Researcher: This site on CymR, an HTH-type transcriptional regulator from Spirochaetota, mixes greasy helical surface with charged side chains. How does a minibinder cover the one while accommodating the other?

The target is MKLSTKGRYSLETMVYLATSKDLVSIRTISEATGISSGYLEQLMIPLRQAGLVVSQRGVQGGYAIARKKITCHDVLLASEGEFTPTPCKDCTQTTICKTHQIWALLENAVIDYSKNVYIEDLAGHLLEGQKGGGI

The starting 81-residue binder is SAAARRRRRVREAFRRVKGFPYLDIALAVMFGERLTRRDLRDLGRFIQERFRRRYGEPDPEDRRAIEAFLADFRARRVAAA

Computed backbone of the complex, before any changes:
Amino acid sequence: MKLSTKGRYSLETMVYLATSKDLVSIRTISEATGISSGYLEQLMIPLRQAGLVVSQRGVQGGYAIARKKITCHDVLLASEGEFTPTPCKDCTQTTICKTHQIWALLENAVIDYSKNVYIEDLAGHLLEGQKGGGI
Amino acid sequence: SAAARRRRRVREAFRRVKGFPYLDIALAVMFGERLTRRDLRDLGRFIQERFRRRYGEPDPEDRRAIEAFLADFRARRVAAA
Repeated sequence: MKLSTKGRYSLETMVYLATSKDLVSIRTISEATGISSGYLEQLMIPLRQAGLVVSQRGVQGGYAIARKKITCHDVLLASEGEFTPTPCKDCTQTTICKTHQIWALLENAVIDYSKNVYIEDLAGHLLEGQKGGGI
Repeated sequence: SAAARRRRRVREAFRRVKGFPYLDIALAVMFGERLTRRDLRDLGRFIQERFRRRYGEPDPEDRRAIEAFLADFRARRVAAA
């Protein structure tokens, strides 16, 4: 099973939240990311359940990143549930199949690297890449 | 588009993480995203480097399999455009 839009948008949302020191409303997140408010509310459920975001209810409420040292792997695992992006999962010839070997290289790279990439570091690099205004 | 520009900035942030080359491209592949011509060249280089480290120098059959894999993504890029 491949990774989905849910995982991609969850990463973008977490990186955005990491650029803020305060609670951020769904509306503000939606305007900054371009993700609809309804979809953002769906994304937040597993992220909150995994302890990656905190929230406050009410008109002045919002979301914030829950802690430091959140990795990309943490976000992808929470949002996707099972992290098995290979298309060969039901194939019985995986040990000799060249296509499977190539997909395994990509899967292992994503797993290995995402465990060592912190959301706050990405947020820092994103801010460095901007030239002021905008989001 | 605004979504495309945002995706590009996030990918650039991934590239600035030292010691993790090509993670942005690997994620784009896993998400089924369209790859640019530059991305396809970098993907090929990444696969060859990881293959060599994991399995040793690719023989002619390995090279054909890698090229077939890349050709599939090249075809998806054209069809999706």

Modeller: Its four helices lay mostly nonpolar side chains across target I102, W103, L106, V110 and Y113, with salt bridges to target R8, K98 and D112. Every structure and binding outcome here is a prediction from a modelled complex, not a measurement. Each mutant is compared with the parent, the best design so far.

Researcher: What does F69H do in the binder's fourth helix?

Modeller: Predicted binding is far weaker. The parent's F69 rests against target I102, W103 and L106, and the mutant cannot be placed with confidence. Histidine keeps a ring, but its polar nitrogens are probably ill suited to such an oily patch.

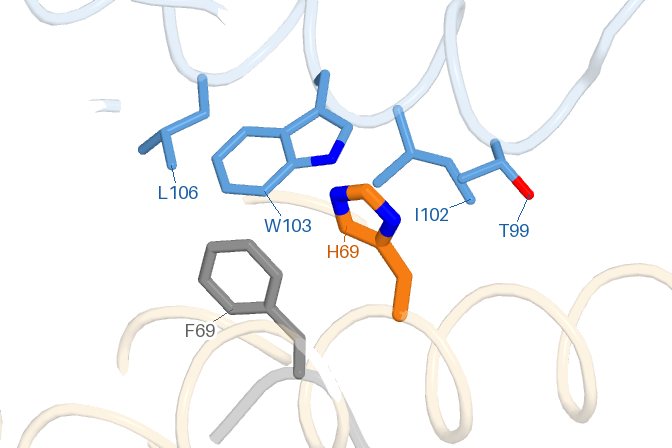
F69H is shown by target T99, I102, W103 and L106, with the old side chain gray, the new one orange and target residues blue. The close-ups each come from a single predicted structure, whose polar contacts are dashed; the text follows the consensus of the predictions, so the two can differ.

Researcher: And Y22F/F31R, in the first loop and second helix?

Modeller: Computed binding goes down. Binder Y22 has no steady partner, whereas F22 reaches target L106. But F31 lies against target L3 and S4, while R31 only grazes S4, and binder E33 stops packing against target R8. With both mutations present, neither can be assigned the loss.

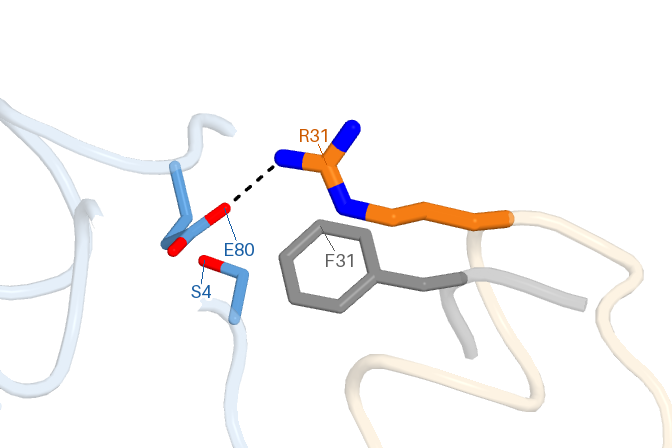
F31R is shown near target S4 and E80, with the old binder laid onto the new pose.

Researcher: What about R9A, in the first helix?

Modeller: Predicted affinity is higher, so this becomes the parent. R9 only brushes target L126, Q130 and I135, and alanine keeps a faint touch on L126. Binder A13 gains target L122 and binder L43 gains target L106, though the salt bridge from binder R50 to target D112 goes. Removing a long, charged side chain that does little may let its neighbours settle closer.

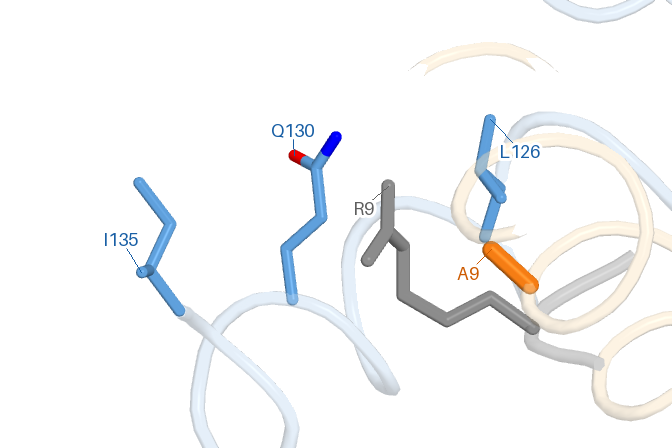
R9A is shown with target L126, Q130 and I135.

Researcher: How does F20R/F31R fare?

Modeller: Computed binding drops sharply. In this parent, F20 in the first loop covers target Y113 and N116. F31 nestles among target L3, G7, R8, L11 and L76, with a backbone hydrogen bond involving R8. The mutant has no reliable pose. Both mutations put charge where a ring was packed, and this pair cannot separate their effects.

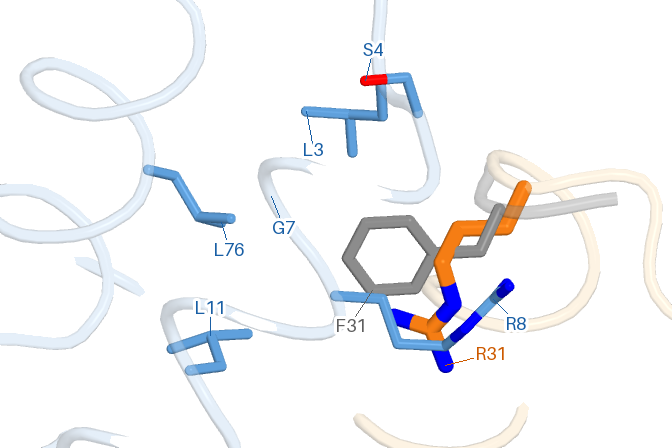
F31R is shown among target L3, S4, G7, R8, L11 and L76, with the mutant laid onto the parent's pose.

Researcher: What happens with A13V, in the first helix?

Modeller: Predicted binding is weaker. Valine meets the same target residues as alanine, L122, H125 and L126, so its extra bulk finds no new partner. Small gains and losses elsewhere don't explain the result. A branched side chain may fit this spot less well, and valine also favors helices less than alanine does.

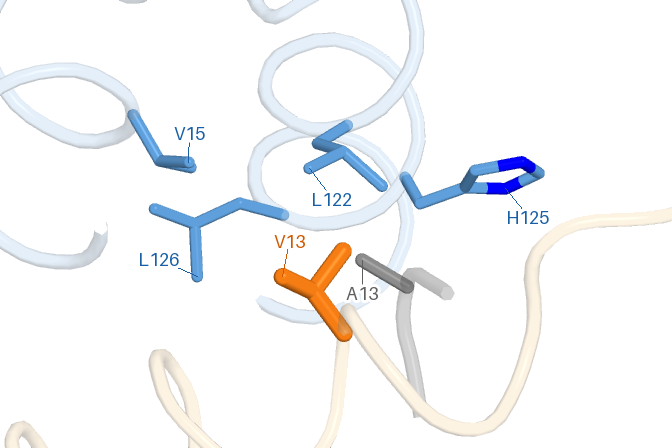
A13V is shown with target V15, L122, H125 and L126.

Researcher: And F46Y, in the third helix?

Modeller: Predicted affinity is lower. F46 spans target L106, A109 and Y113, but tyrosine loses Y113. Binder F31, L43 and F73 also lose hydrophobic contacts. The added hydroxyl gains no hydrogen bond to the target and may unsettle the packing around it.

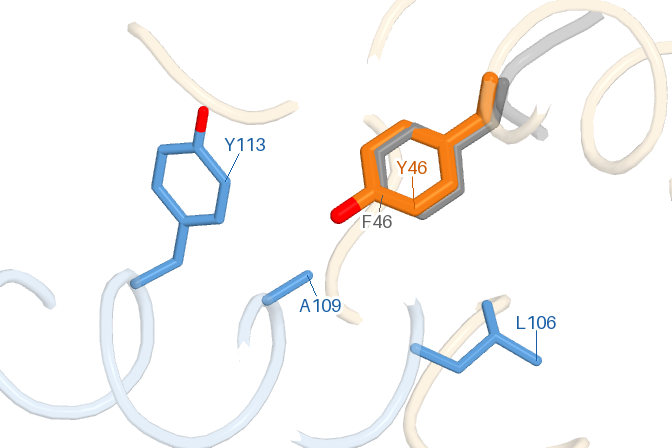
F46Y is shown with target L106, A109 and Y113.

Researcher: What does F31R do alone?

Modeller: Computed binding falls steeply. The ring's contacts with target L3, G7, R8, L11 and L76 give way to a complex with no dependable pose. Arginine probably suffers from bringing positive charge among leucines and next to target R8. This mutation suffices for a large loss in this parent, so F20R's own effect remains unknown.

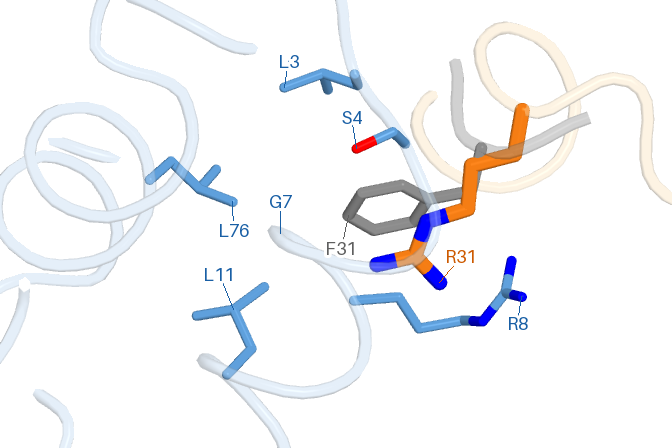
F31R is shown by target L3, S4, G7, R8, L11 and L76, with the mutant superimposed on the parent's pose.

Researcher: How about F31I?

Modeller: Predicted affinity is about the same, and the parent stays. Isoleucine contacts target L3, S4 and R8, giving up G7, L11, L76 and the backbone hydrogen bond. Elsewhere, binder R7 gains target E12 and binder V10 gains target L126. A sizeable nonpolar side chain can apparently stand in for the ring.

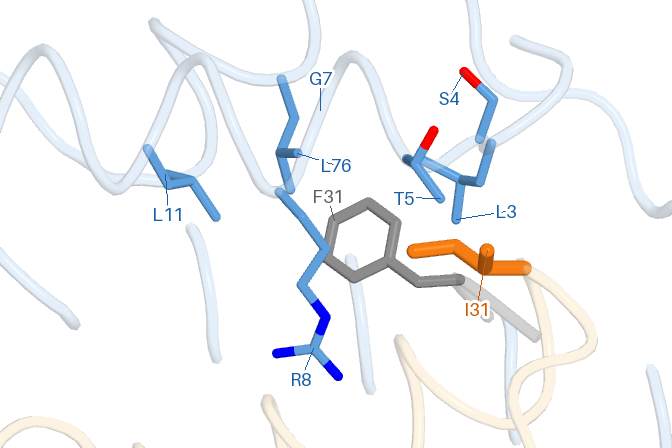
F31I is shown with target L3, S4, T5, G7, R8, L11 and L76.

Researcher: What comes of A26I/E61D, in the second and fourth helices?

Modeller: Computed binding goes up, and both mutations are carried forward. A26 scarcely reaches target V110, whereas isoleucine sits against both L106 and V110. E61 lies along target T94 and K98, while the shorter aspartate only skims K98. Binder Y55 also gains a hydrogen bond to the backbone of target Q101. Filling a hydrophobic gap is a plausible cause, but neither mutation is tested alone.

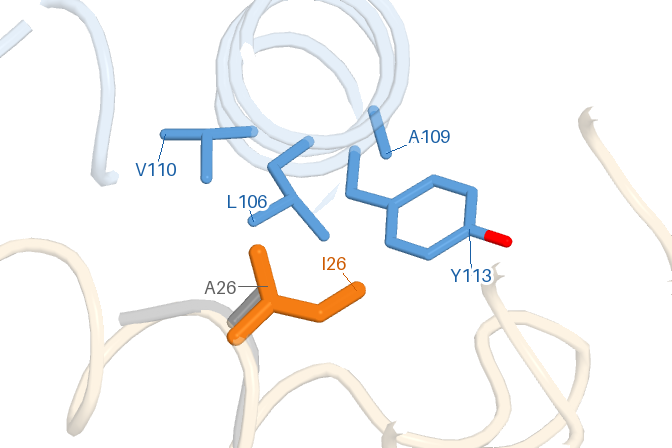
A26I is shown with target L106, A109, V110 and Y113.

Researcher: And D62E, in the fourth helix?

Modeller: Predicted binding is much weaker. D62 forms a salt bridge with target K98, and glutamate keeps it while adding some packing there. Binder Y55 loses its hydrogen bond to target Q101. The longer side chain may disturb the local geometry, but these contacts don't account for so large a loss.

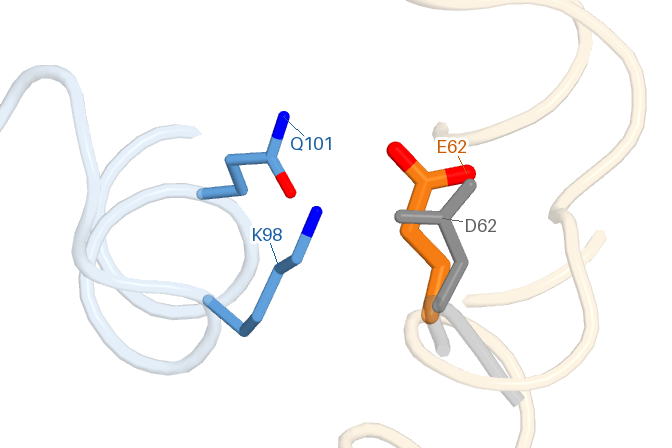
D62E is shown with target K98 and Q101.

Researcher: What is the result for F31A?

Modeller: Predicted affinity is far lower. Where phenylalanine touches target L3, G7, R8, L11 and L76, alanine makes only glancing contact with L3, S4 and T5. The neighbouring binder M30 also loses target W103. A methyl group seems too small to fill the space the ring leaves.

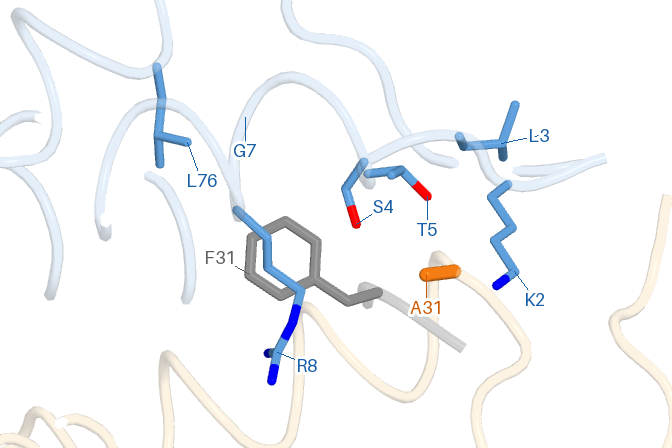
F31A is shown with target K2, L3, S4, T5, G7, R8 and L76.

Researcher: How does F69I compare?

Modeller: Computed binding is essentially unchanged, so the parent is kept. Isoleucine retains target I102 and W103 and trades L106 for T99. Binder F14 and V17 gain target Y113, while binder I26 and L27 lose contacts. Taken with the histidine mutant, this suggests that position 69 needs nonpolar bulk more than it needs a ring.

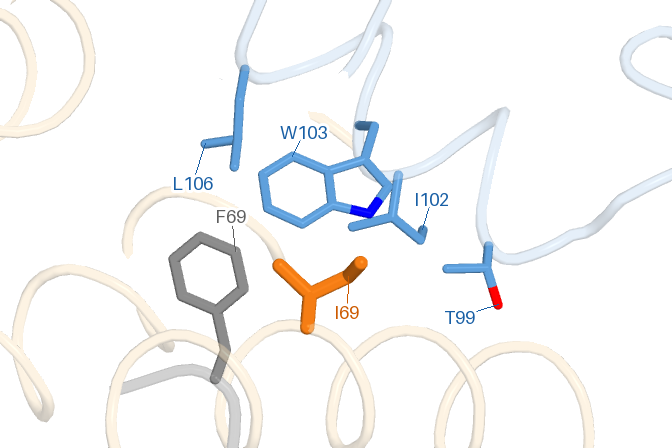
F69I is shown with target T99, I102, W103 and L106.

Researcher: What about V10K/F31S, in the first and second helices?

Modeller: Computed binding goes down a long way. V10 rests against target E12, and lysine turns that contact into a salt bridge. Serine, however, hardly meets target L3, S4 and R8, losing the ring's packing. Binder R6 also loses its hydrogen bond to the backbone of target A32. The alanine result makes F31S the likelier cause, though this pair doesn't isolate it.

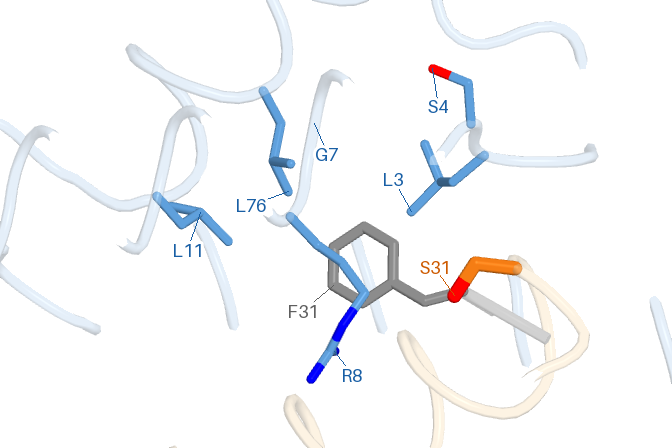
F31S is shown with target L3, S4, G7, R8, L11 and L76.

Researcher: And F31V?

Modeller: Predicted binding weakens greatly. Valine contacts only target L3 and S4, losing the ring's reach to G7, R8, L11 and L76. Isoleucine, one carbon larger, still reaches R8, albeit in an earlier parent. Being nonpolar appears insufficient here without enough size.

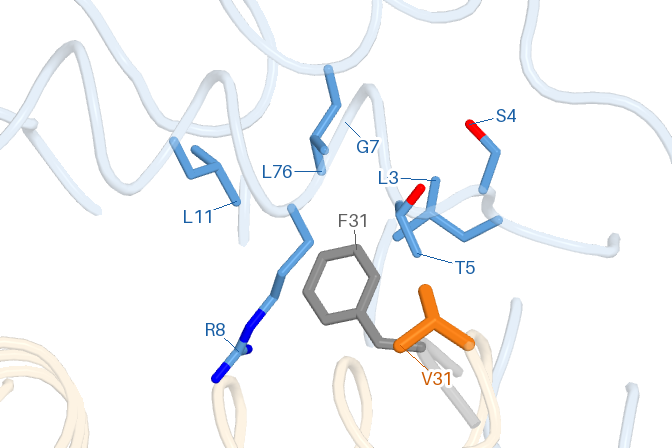
F31V is shown with target L3, S4, T5, G7, R8, L11 and L76.

Researcher: What does A13K do?

Modeller: Predicted affinity is much lower. Alanine tucks against target L122 and H125, whereas lysine meets L126 instead and the binder shifts position. Binder R16 loses both its packing and its hydrogen bond with target H125. Since valine also fares worse than alanine, this spot probably has little room to spare.

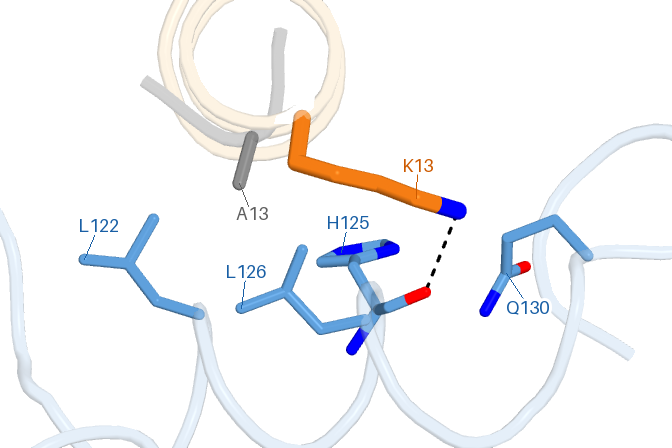
A13K is shown with target L122, H125, L126 and Q130.

Researcher: And V17T, in the first loop?

Modeller: Predicted binding is stronger, making this the new parent. Valine touches target V117. Threonine keeps that contact and adds both packing and a hydrogen bond with target Y113. Binder V10 and A13 gain target L126, though some hydrophobic contacts go elsewhere. Threonine probably helps by keeping valine's shape while offering a hydroxyl that has a partner.

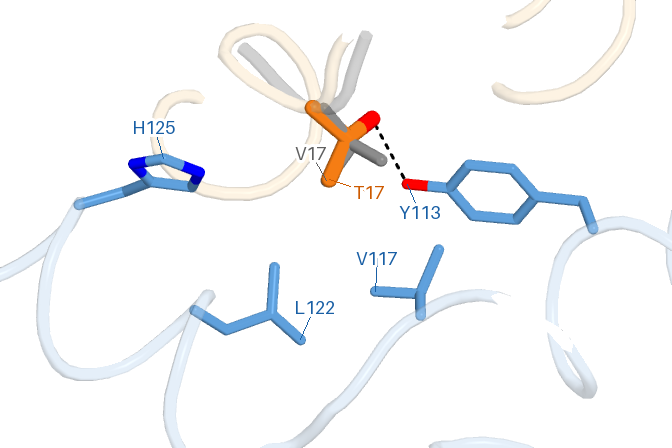
V17T is shown with target Y113, V117, L122 and H125.

Researcher: Which design comes out best overall?

Modeller: R9A/V17T/A26I/E61D, with far stronger predicted binding than the start and a confidently modelled interface.

Its sequence is SAAARRRRAVREAFRRTKGFPYLDIILAVMFGERLTRRDLRDLGRFIQERFRRRYGEPDPDDRRAIEAFLADFRARRVAAA

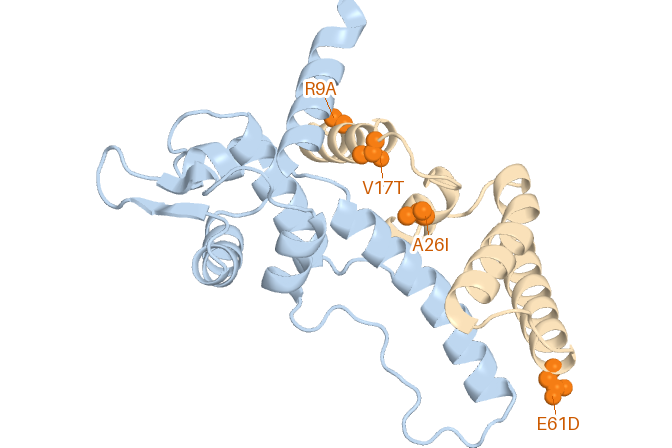
The whole final complex is shown with the target pale blue, the binder pale orange and the side chains that differ from the start as orange spheres.

Researcher: So what does this target want from a binder?

Modeller: The predictions favor broad nonpolar coverage. Binder F14, F20, L23, I26, L27 and M30 gather around target Y113, while F46, I47, I66, F69 and F73 cover the surface around target I102, W103 and L106. Binder positions 31 and 69 suit a large hydrophobic side chain, phenylalanine or isoleucine, although F31 retains only target R8 in the final model. Position 46 prefers phenylalanine to tyrosine, and alanine is favored at 9 and 13. Isoleucine at 26 and aspartate at 61 are supported only as a pair.

The favored polar groups have definite partners: binder T17 with target Y113, binder D62 with target K98, and binder R50 with target D112. The predictions argue against small or charged side chains at binder position 31, histidine at 69, added bulk at 13, and lengthening the acid at 62, even when its salt bridge survives.